# Sequence variants of a minibinder against a Flavobacterium DinB family protein

The target was a DinB family protein from Flavobacterium.

Target sequence: MGLNEKIEIFKKTLNYVLVENSAKPVEDFEIKPSENKWSKKEILGHLIDSAINNIQRFTEIQTFEKPYKISTYNPDDLVKSNDYQNKNNQELLDLWMNLNLHILHIVKNQTNETLTYQLILPNGELSDLQFLIEDYFDHLYHHLNQINPKWI

Starting binder sequence: MTEDERYDLADKLIEEAANEAYAFAKEEFGERAGKMLYRFLMLQDLDTATEKDFEAFRKFAEKAVGFENAEKALEFFKAYKKRFDEEKAARQ

Predicted complex (target, then binder):
């Protein structure tokens, strides 16, 4: 499957979430299973963190020395610091959608050359920008399924 | 027309449709309604759009701006689909 085909799946997934959320809110969106487990709302917050960090990665690799070394972030620390659980639900959904529309813009503008830009993954493996983009999509779909299986 | 050129034309024209729908809905129904129509259209592919996609847009827009205005907004989507199809056919 080529990247353009994966981009079209990404677009369709975003559109489906847009339509479904306007029709029916996610059940138990704010329910925390325990103090130490994320609510579905906090999982959405984690996806916001993922979008922000990957926008930075997708854009920095364009001009940084290659291979571009990916830094890591602590998901629990970011979700806690951003306090997503206490934010307005629609404001979080809008932020998530807008960030992903910007990611769509970035990924659509990549070329066969830029997709080969070399990077080092957090686990130390050598990879490229195309893999990082595809991994972003897979991570997104995984967590959207946790929030609402009907979105996938 | 090459596949890349067709893809770029579809992207350009759908963005123009989205901007027109945004401006249209924003005037009477405000920023949020405008952004809702914009977001839906930015996620469409003019090359593959069909009557099913038009109906989906109409139903979504109706919830945001009411029946009459949803039909008006749909004309932007249809007009830009028509422009895309005409440009594609001229370059076959």
């Amino acid at each position: 499957m080529g990247l353009n085909e994966k981009i079209e799946i990404f677009k369709k997934t975003l559109n489906y979430v847009l339509v479904e959320n306007s029709a029916k809110p996610v059940e138990d969106f704010e329910i925390k299973p325990s103090e130490n487990k994320w609510s579905k709302k906090e999982i959405l917050g984690h996806l916001i963190d993922s979008a922000i960090n990957n926008i930075q990665r997708f854009t920095e690799i364009q001009t940084f020395e290659k291979p571009y070394k990916i830094s890591t972030y602590n998901p629990d620390d970011l979700v806690k610091s951003n306090d997503y659980q206490n934010k307005n639900n629609q404001e979080l959904l809008d932020l998530w959608m807008n960030l992903n529309l910007h990611i769509l813009h970035i990924v659509k503008n990549q070329t066969n050359e830029t997709l080969t830009y070399q990077l080092i993954l957090p686990n130390g493996e050598l990879s490229d920008l195309q893999f990082l983009i595809e991994d972003y999509f897979d991570h997104l779909y995984h967590h959207l399924n946790q929030i609402n299986p009907k979105w996938i | 027309m090459t596949e890349d050129e067709r893809y770029d034309l579809a992207d350009k024209l759908i963005e123009e449709a989205a901007n027109e729908a945004y401006a249209f809905a924003k005037e009477e129904f405000g920023e949020r309604a405008g952004k809702m129509l914009y977001r839906f259209l930015m996620l469409q592919d003019l090359d593959t759009a069909t009557e099913k996609d038009f109906e989906a847009f109409r139903k979504f827009a109706e919830k945001a701006v009411g029946f009459e205005n949803a039909e008006k907004a749909l004309e932007f989507f249809k007009a830009y689909k028509k422009r895309f199809d005409e440009e594609k056919a001229a370059r076959q």

All structures and effects on binding described here were computed, and none was measured.

## Step 1: F to V at position 40 and L to S at position 43

Two mutations in the binder's second helix, F to V at position 40 and L to S at position 43, made predicted affinity fall sharply. In the starting design, F40 lay against target N15 and V19, and L43 against target K11, L14, N15 and L101. The variant could not be placed reliably on the target. Lost nonpolar surface was a likely cause, though the two effects could not be separated.

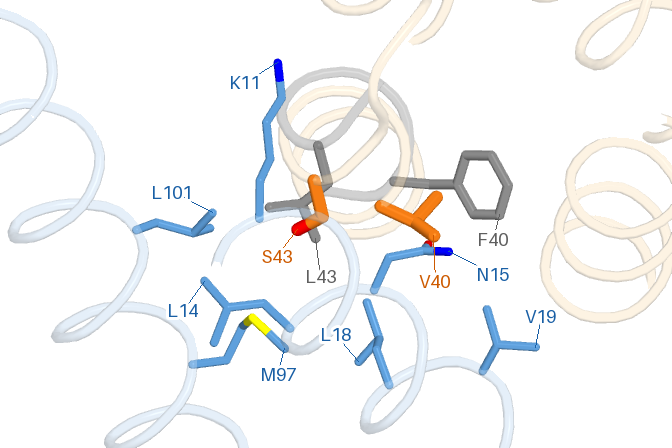
F to V at position 40 and L to S at position 43, with old side chains gray, new ones orange, and target residues, including L14, N15 and V19, blue. These views use one predicted model apiece and draw its polar contacts as dashes; the text counts only contacts that most of the models share.

## Step 2: F to I at position 40

Changing F to I at position 40 alone scored far below the starting design. No dependable binding arrangement emerged. Isoleucine is also hydrophobic, so greasiness alone apparently could not replace a broad, flat ring over target N15 and V19.

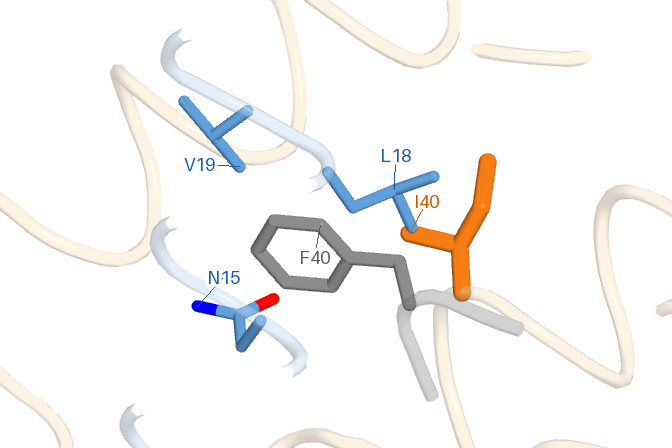
F to I at position 40, beside target N15, L18 and V19.

## Step 3: K to F at position 63

In the third helix, K to F at position 63 was predicted to be very harmful. The lysine had only grazed target A23, yet the variant's position on the target became uncertain. So slight a contact did not explain the loss.

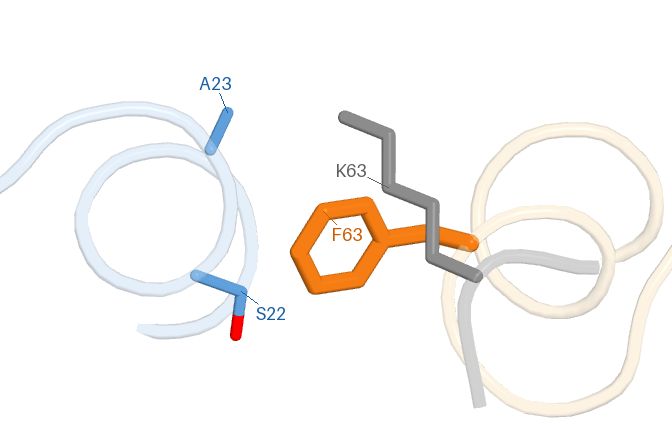
K to F at position 63, with target S22 and A23.

## Step 4: F to H at position 40

Predicted affinity fell steeply with H in place of F at position 40. No convincing complex was modelled. Histidine kept a flat ring, but a smaller and more polar one, probably a poor partner for the methyl groups of target V19.

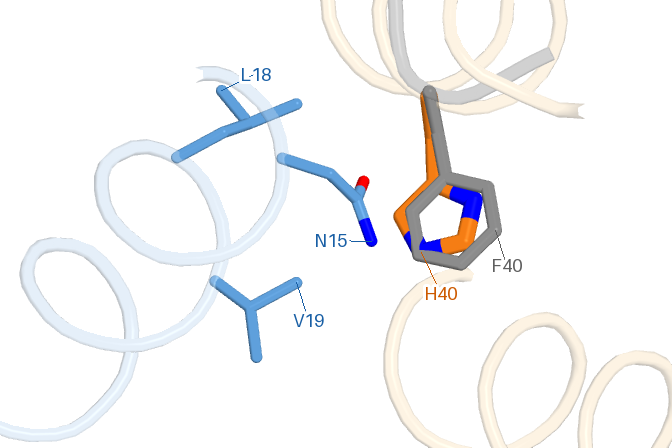
F to H at position 40, near target N15, L18 and V19.

## Step 5: M to R at position 36

The second-helix mutation M to R at position 36 scored far below the starting design, which remained the working design. Methionine had brushed target S22, and the variant lacked a trustworthy placement. A bulky, charged group may have been unwelcome near the nonpolar target L18.

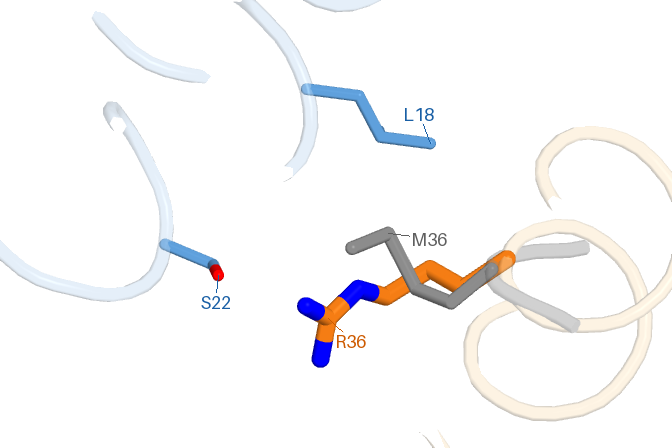
M to R at position 36, overlaid on the earlier design's pose, with target L18 and S22.

## Step 6: A to Y at position 64

With A to Y at position 64, in the third helix, predicted affinity rose greatly. Alanine had made no consistent contact, whereas tyrosine reached target S22 and formed a hydrogen bond. Its length and terminal hydroxyl plausibly suited a small polar partner beyond alanine's reach. This variant became the working design.

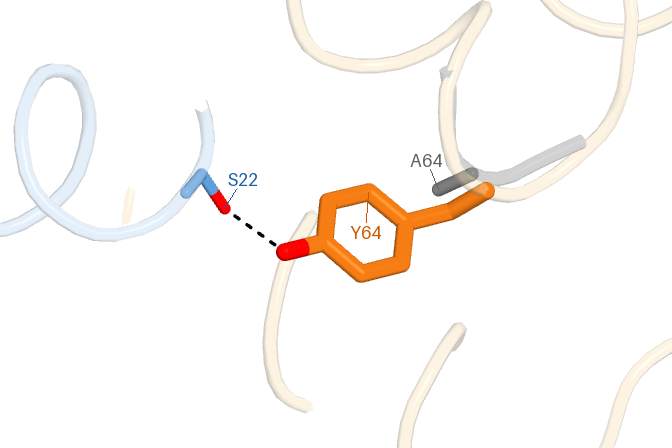
A to Y at position 64, with target S22.

## Step 7: D to K at position 8 and F to I at position 76

Together, D to K at position 8 in the first helix and F to I at position 76 in the fourth were predicted to be helpful. Neither position held a lasting contact with the target before or after, so contacts did not explain the gain, and neither mutation could be credited alone. Both joined Y64 in the working design.

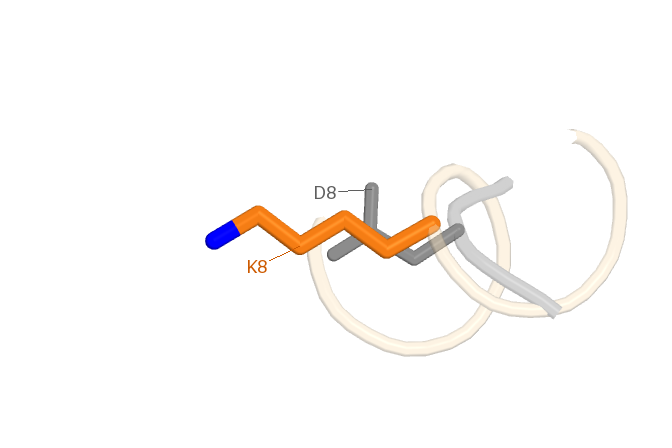
D to K at position 8, with no target residue near enough to draw.

## Step 8: F to I at position 40

Tried on the new working design, F to I at position 40 scored far below it. This time the contacts could be read: isoleucine rested on target L18 instead of N15 and V19. Binder R39 also lost its contact with target L18, and binder L43 its contact with target K11. The ring thus seemed to help seat its neighbours along the helix.

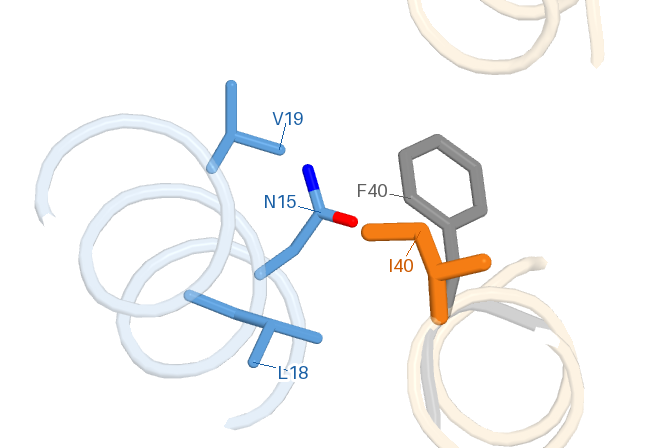
F to I at position 40, shown with target N15, L18 and V19.

## Step 9: L to K at position 43 and D to M at position 45

Pairing L to K at position 43 with D to M at position 45 was predicted to be severely harmful. The binder no longer had a credible docked position. Methionine removed the like-charge pairing between D45, in a binder loop, and target E8. Lysine, however, brought a positive charge toward target K11, L14 and L101, which may have outweighed any relief.

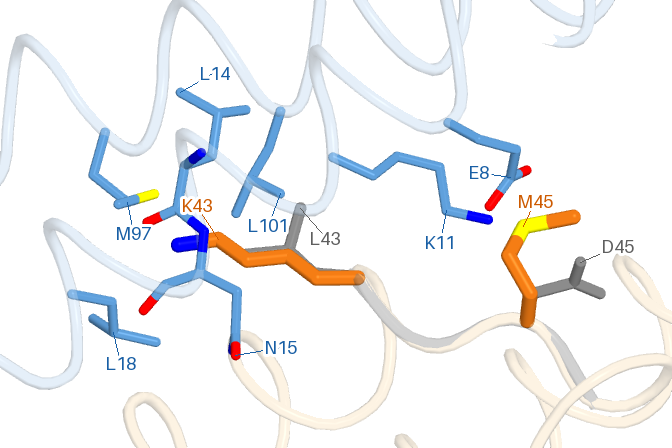
L to K at position 43 and D to M at position 45, overlaid on the earlier pose, with target residues including E8, K11 and L101.

## Step 10: A to K at position 90

Near the end of the fourth helix, A to K at position 90 was predicted to be harmless, scoring about level with the working design. Neither residue engaged the target steadily. Elsewhere, binder Y7 traded a contact with target K108 for one with target N4. The mutation was not carried forward.

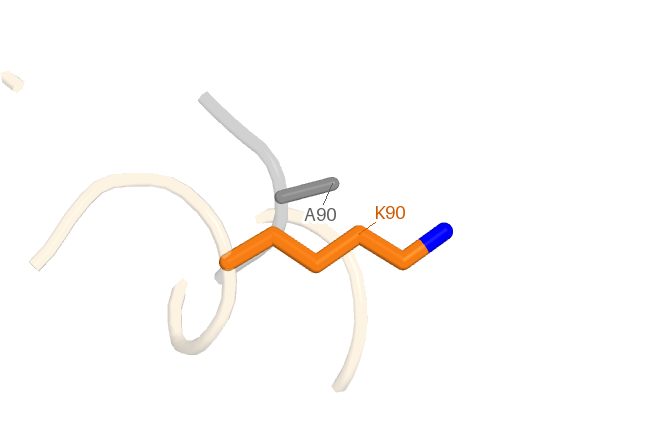
A to K at position 90, with no target residue close enough to show.

## Step 11: F to T at position 60 and Y to S at position 64

Predicted affinity fell a long way when F to T at position 60 accompanied Y to S at position 64. In the working design, F60 covered target L18 and V19, while Y64 leaned on target S22. Without these rings, the complex was poorly defined. The short polar replacements probably could not span the gap from the third helix, though the share due to position 60 was not isolated.

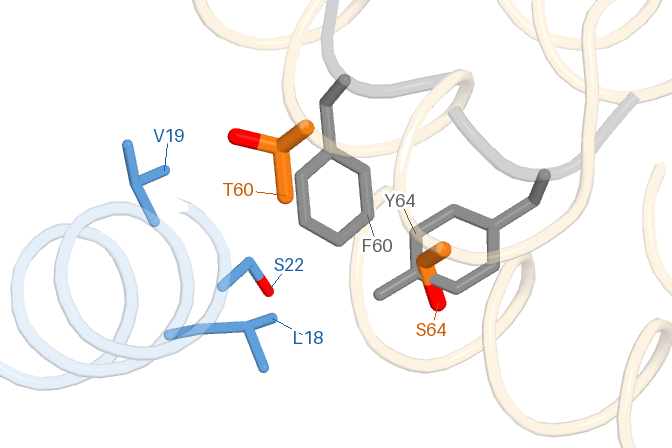
F to T at position 60 and Y to S at position 64, with target L18, V19 and S22.

## Step 12: F to S at position 40

The variant with F to S at position 40 scored far below the working design. Serine formed a hydrogen bond to target N15 but gave up the ring's packing on N15 and V19. Binder F60 gained a contact with target S22, while binder Y7 and R39 lost theirs with target K108 and L18, respectively. A new hydrogen bond was apparently poor compensation for lost nonpolar coverage.

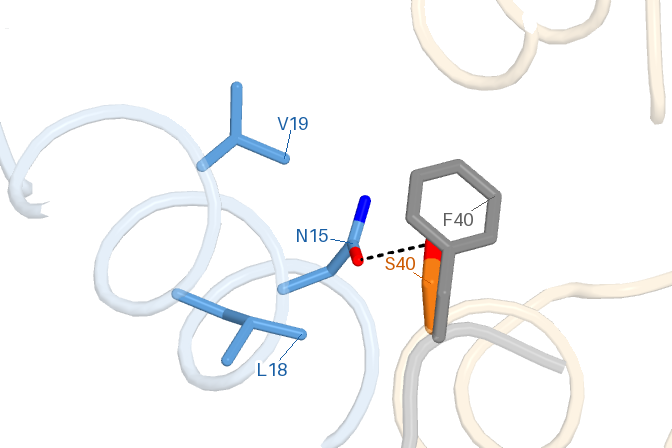
F to S at position 40, next to target N15, L18 and V19.

## Step 13: Y to A at position 64

Reverting Y to A at position 64 was predicted to be harmful. The contact with target S22 disappeared, and binder M36 came away from target L18. This agreed with step 6, although the effect was smaller, and suggested that tyrosine also supported nearby packing. The working design kept Y64.

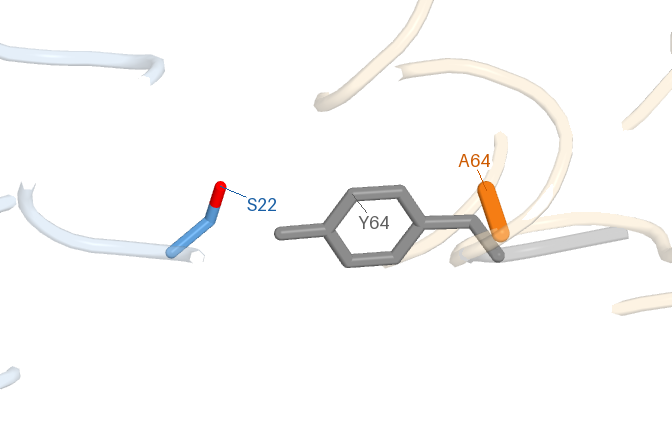
Y to A at position 64, with target S22.

## Step 14: L to D at position 43

On its own, L to D at position 43 caused a large fall in predicted affinity. Leucine had nestled among target K11, L14, N15 and L101, whereas the aspartate variant had no reliable fit. Burying a carboxylate against two leucines means stripping away its water, a cost that the nearby lysine presumably could not repay.

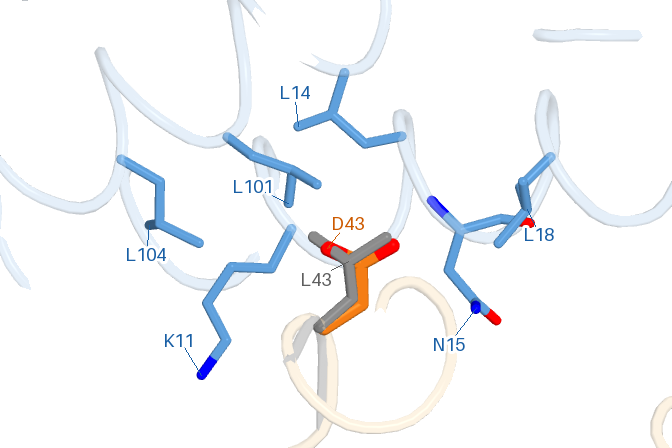
L to D at position 43, overlaid on the earlier pose, with target residues including K11, L14 and L101.

## Step 15: L to M at position 43

The mutation L to M at position 43 was predicted to be strongly harmful. Methionine retained leucine's partners and added target M97, while binder Y7 lost its contact with target K108. These changes did not readily explain the fall, since Y7 lost the same contact harmlessly in step 10. Perhaps branched leucine fitted better than a longer, more flexible chain.

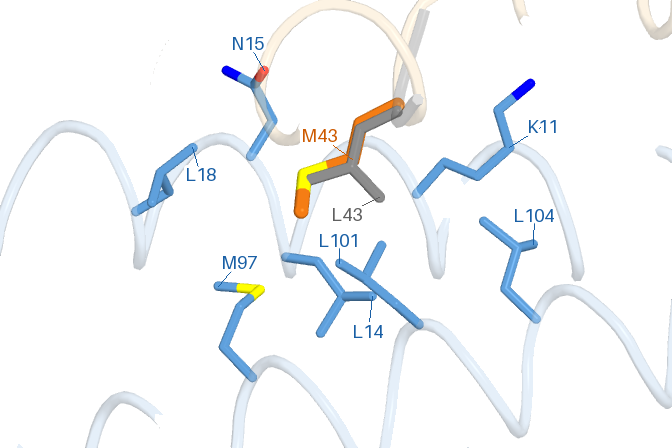
L to M at position 43, among target residues including L14, M97 and L101.

## Step 16: D to N at position 45

Predicted affinity rose with D to N at position 45, in the loop after the second helix. Aspartate had held a negative charge close to the likewise negative target E8. Asparagine, similar in size but neutral, kept the packing and donated a hydrogen bond to E8, probably turning repulsion into attraction. Binder Y7 also left target K108 to lie against target N4 and E8, hydrogen bonding to the latter. The mutation entered the working design.

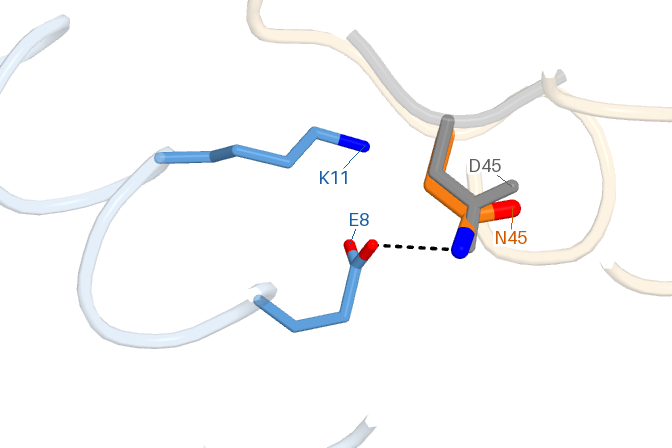
D to N at position 45, with target E8 and K11.

## Step 17: L to Y at position 43 and F to P at position 60

The combination of L to Y at position 43 and F to P at position 60 scored far below the working design and was dropped. Its binding geometry was left unresolved. Tyrosine may have crowded the site around target L14 and L101. Proline removed the ring that covered target L18 and V19, and could also have distorted the binder's third helix. Either might have sufficed.

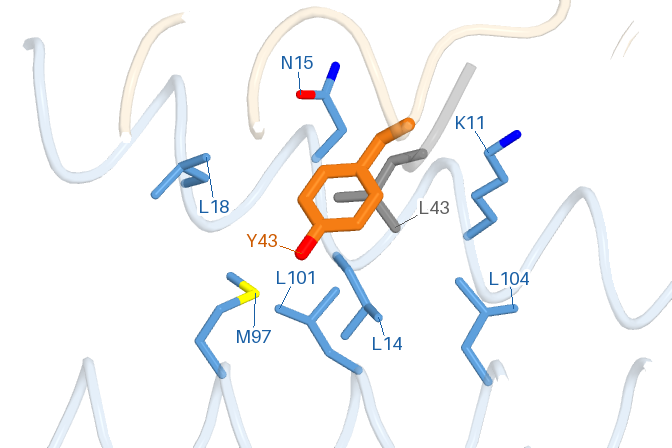
L to Y at position 43, with target residues including K11, L14, N15 and L101.

## The final design

The best design was the one from step 16, which scored far above the start. It carried D to K at position 8, D to N at position 45, A to Y at position 64 and F to I at position 76.

Final binder sequence: MTEDERYKLADKLIEEAANEAYAFAKEEFGERAGKMLYRFLMLQNLDTATEKDFEAFRKFAEKYVGFENAEKALEIFKAYKKRFDEEKAARQ

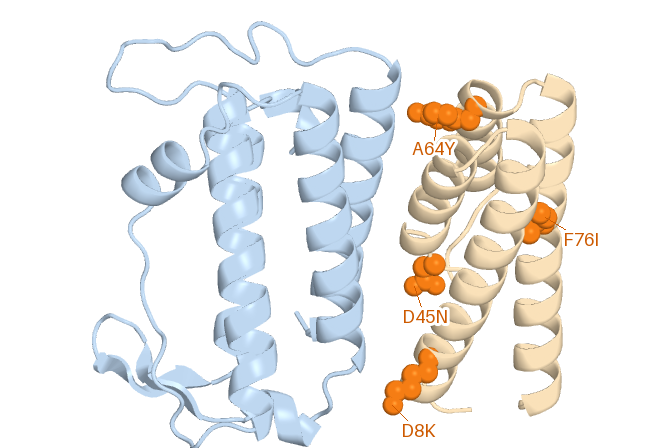
The whole final complex, with the target pale blue, the binder pale orange and side chains that differ from the start as orange spheres.

## What this target wants from a binder

The predictions favored a closely fitted nonpolar centre: binder F40 on target N15 and V19, binder L43 among target K11, L14, N15 and L101, and binder F60 on target L18 and V19. Position 40 appeared to need a large nonpolar ring, and position 43 the shape of leucine. The case for a ring at position 60 was weaker, because it was only changed alongside other positions.

Around this centre, the predictions favored complementary polar groups: a neutral amide at binder position 45 facing target E8, and tyrosine at position 64, although its contact with target S22 was not among those seen in the final complex. Binder K8 and I76 helped as a pair, for unclear reasons. The modelled interface also held salt bridges from binder D11 to target K108 and from binder R32 and R39 to target D94, along with hydrogen bonds from binder Y7, R39 and Q44. None of these was tested by mutation.

The predictions argued against smaller or polar residues at binder position 40, charge at position 43, an acid beside target E8, and arginine at 36 or phenylalanine at 63, where the original contacts looked slight. Even isoleucine at 40 and methionine at 43 sharply lowered predicted affinity, so the centre seemed to need matching shape as well as hydrophobicity.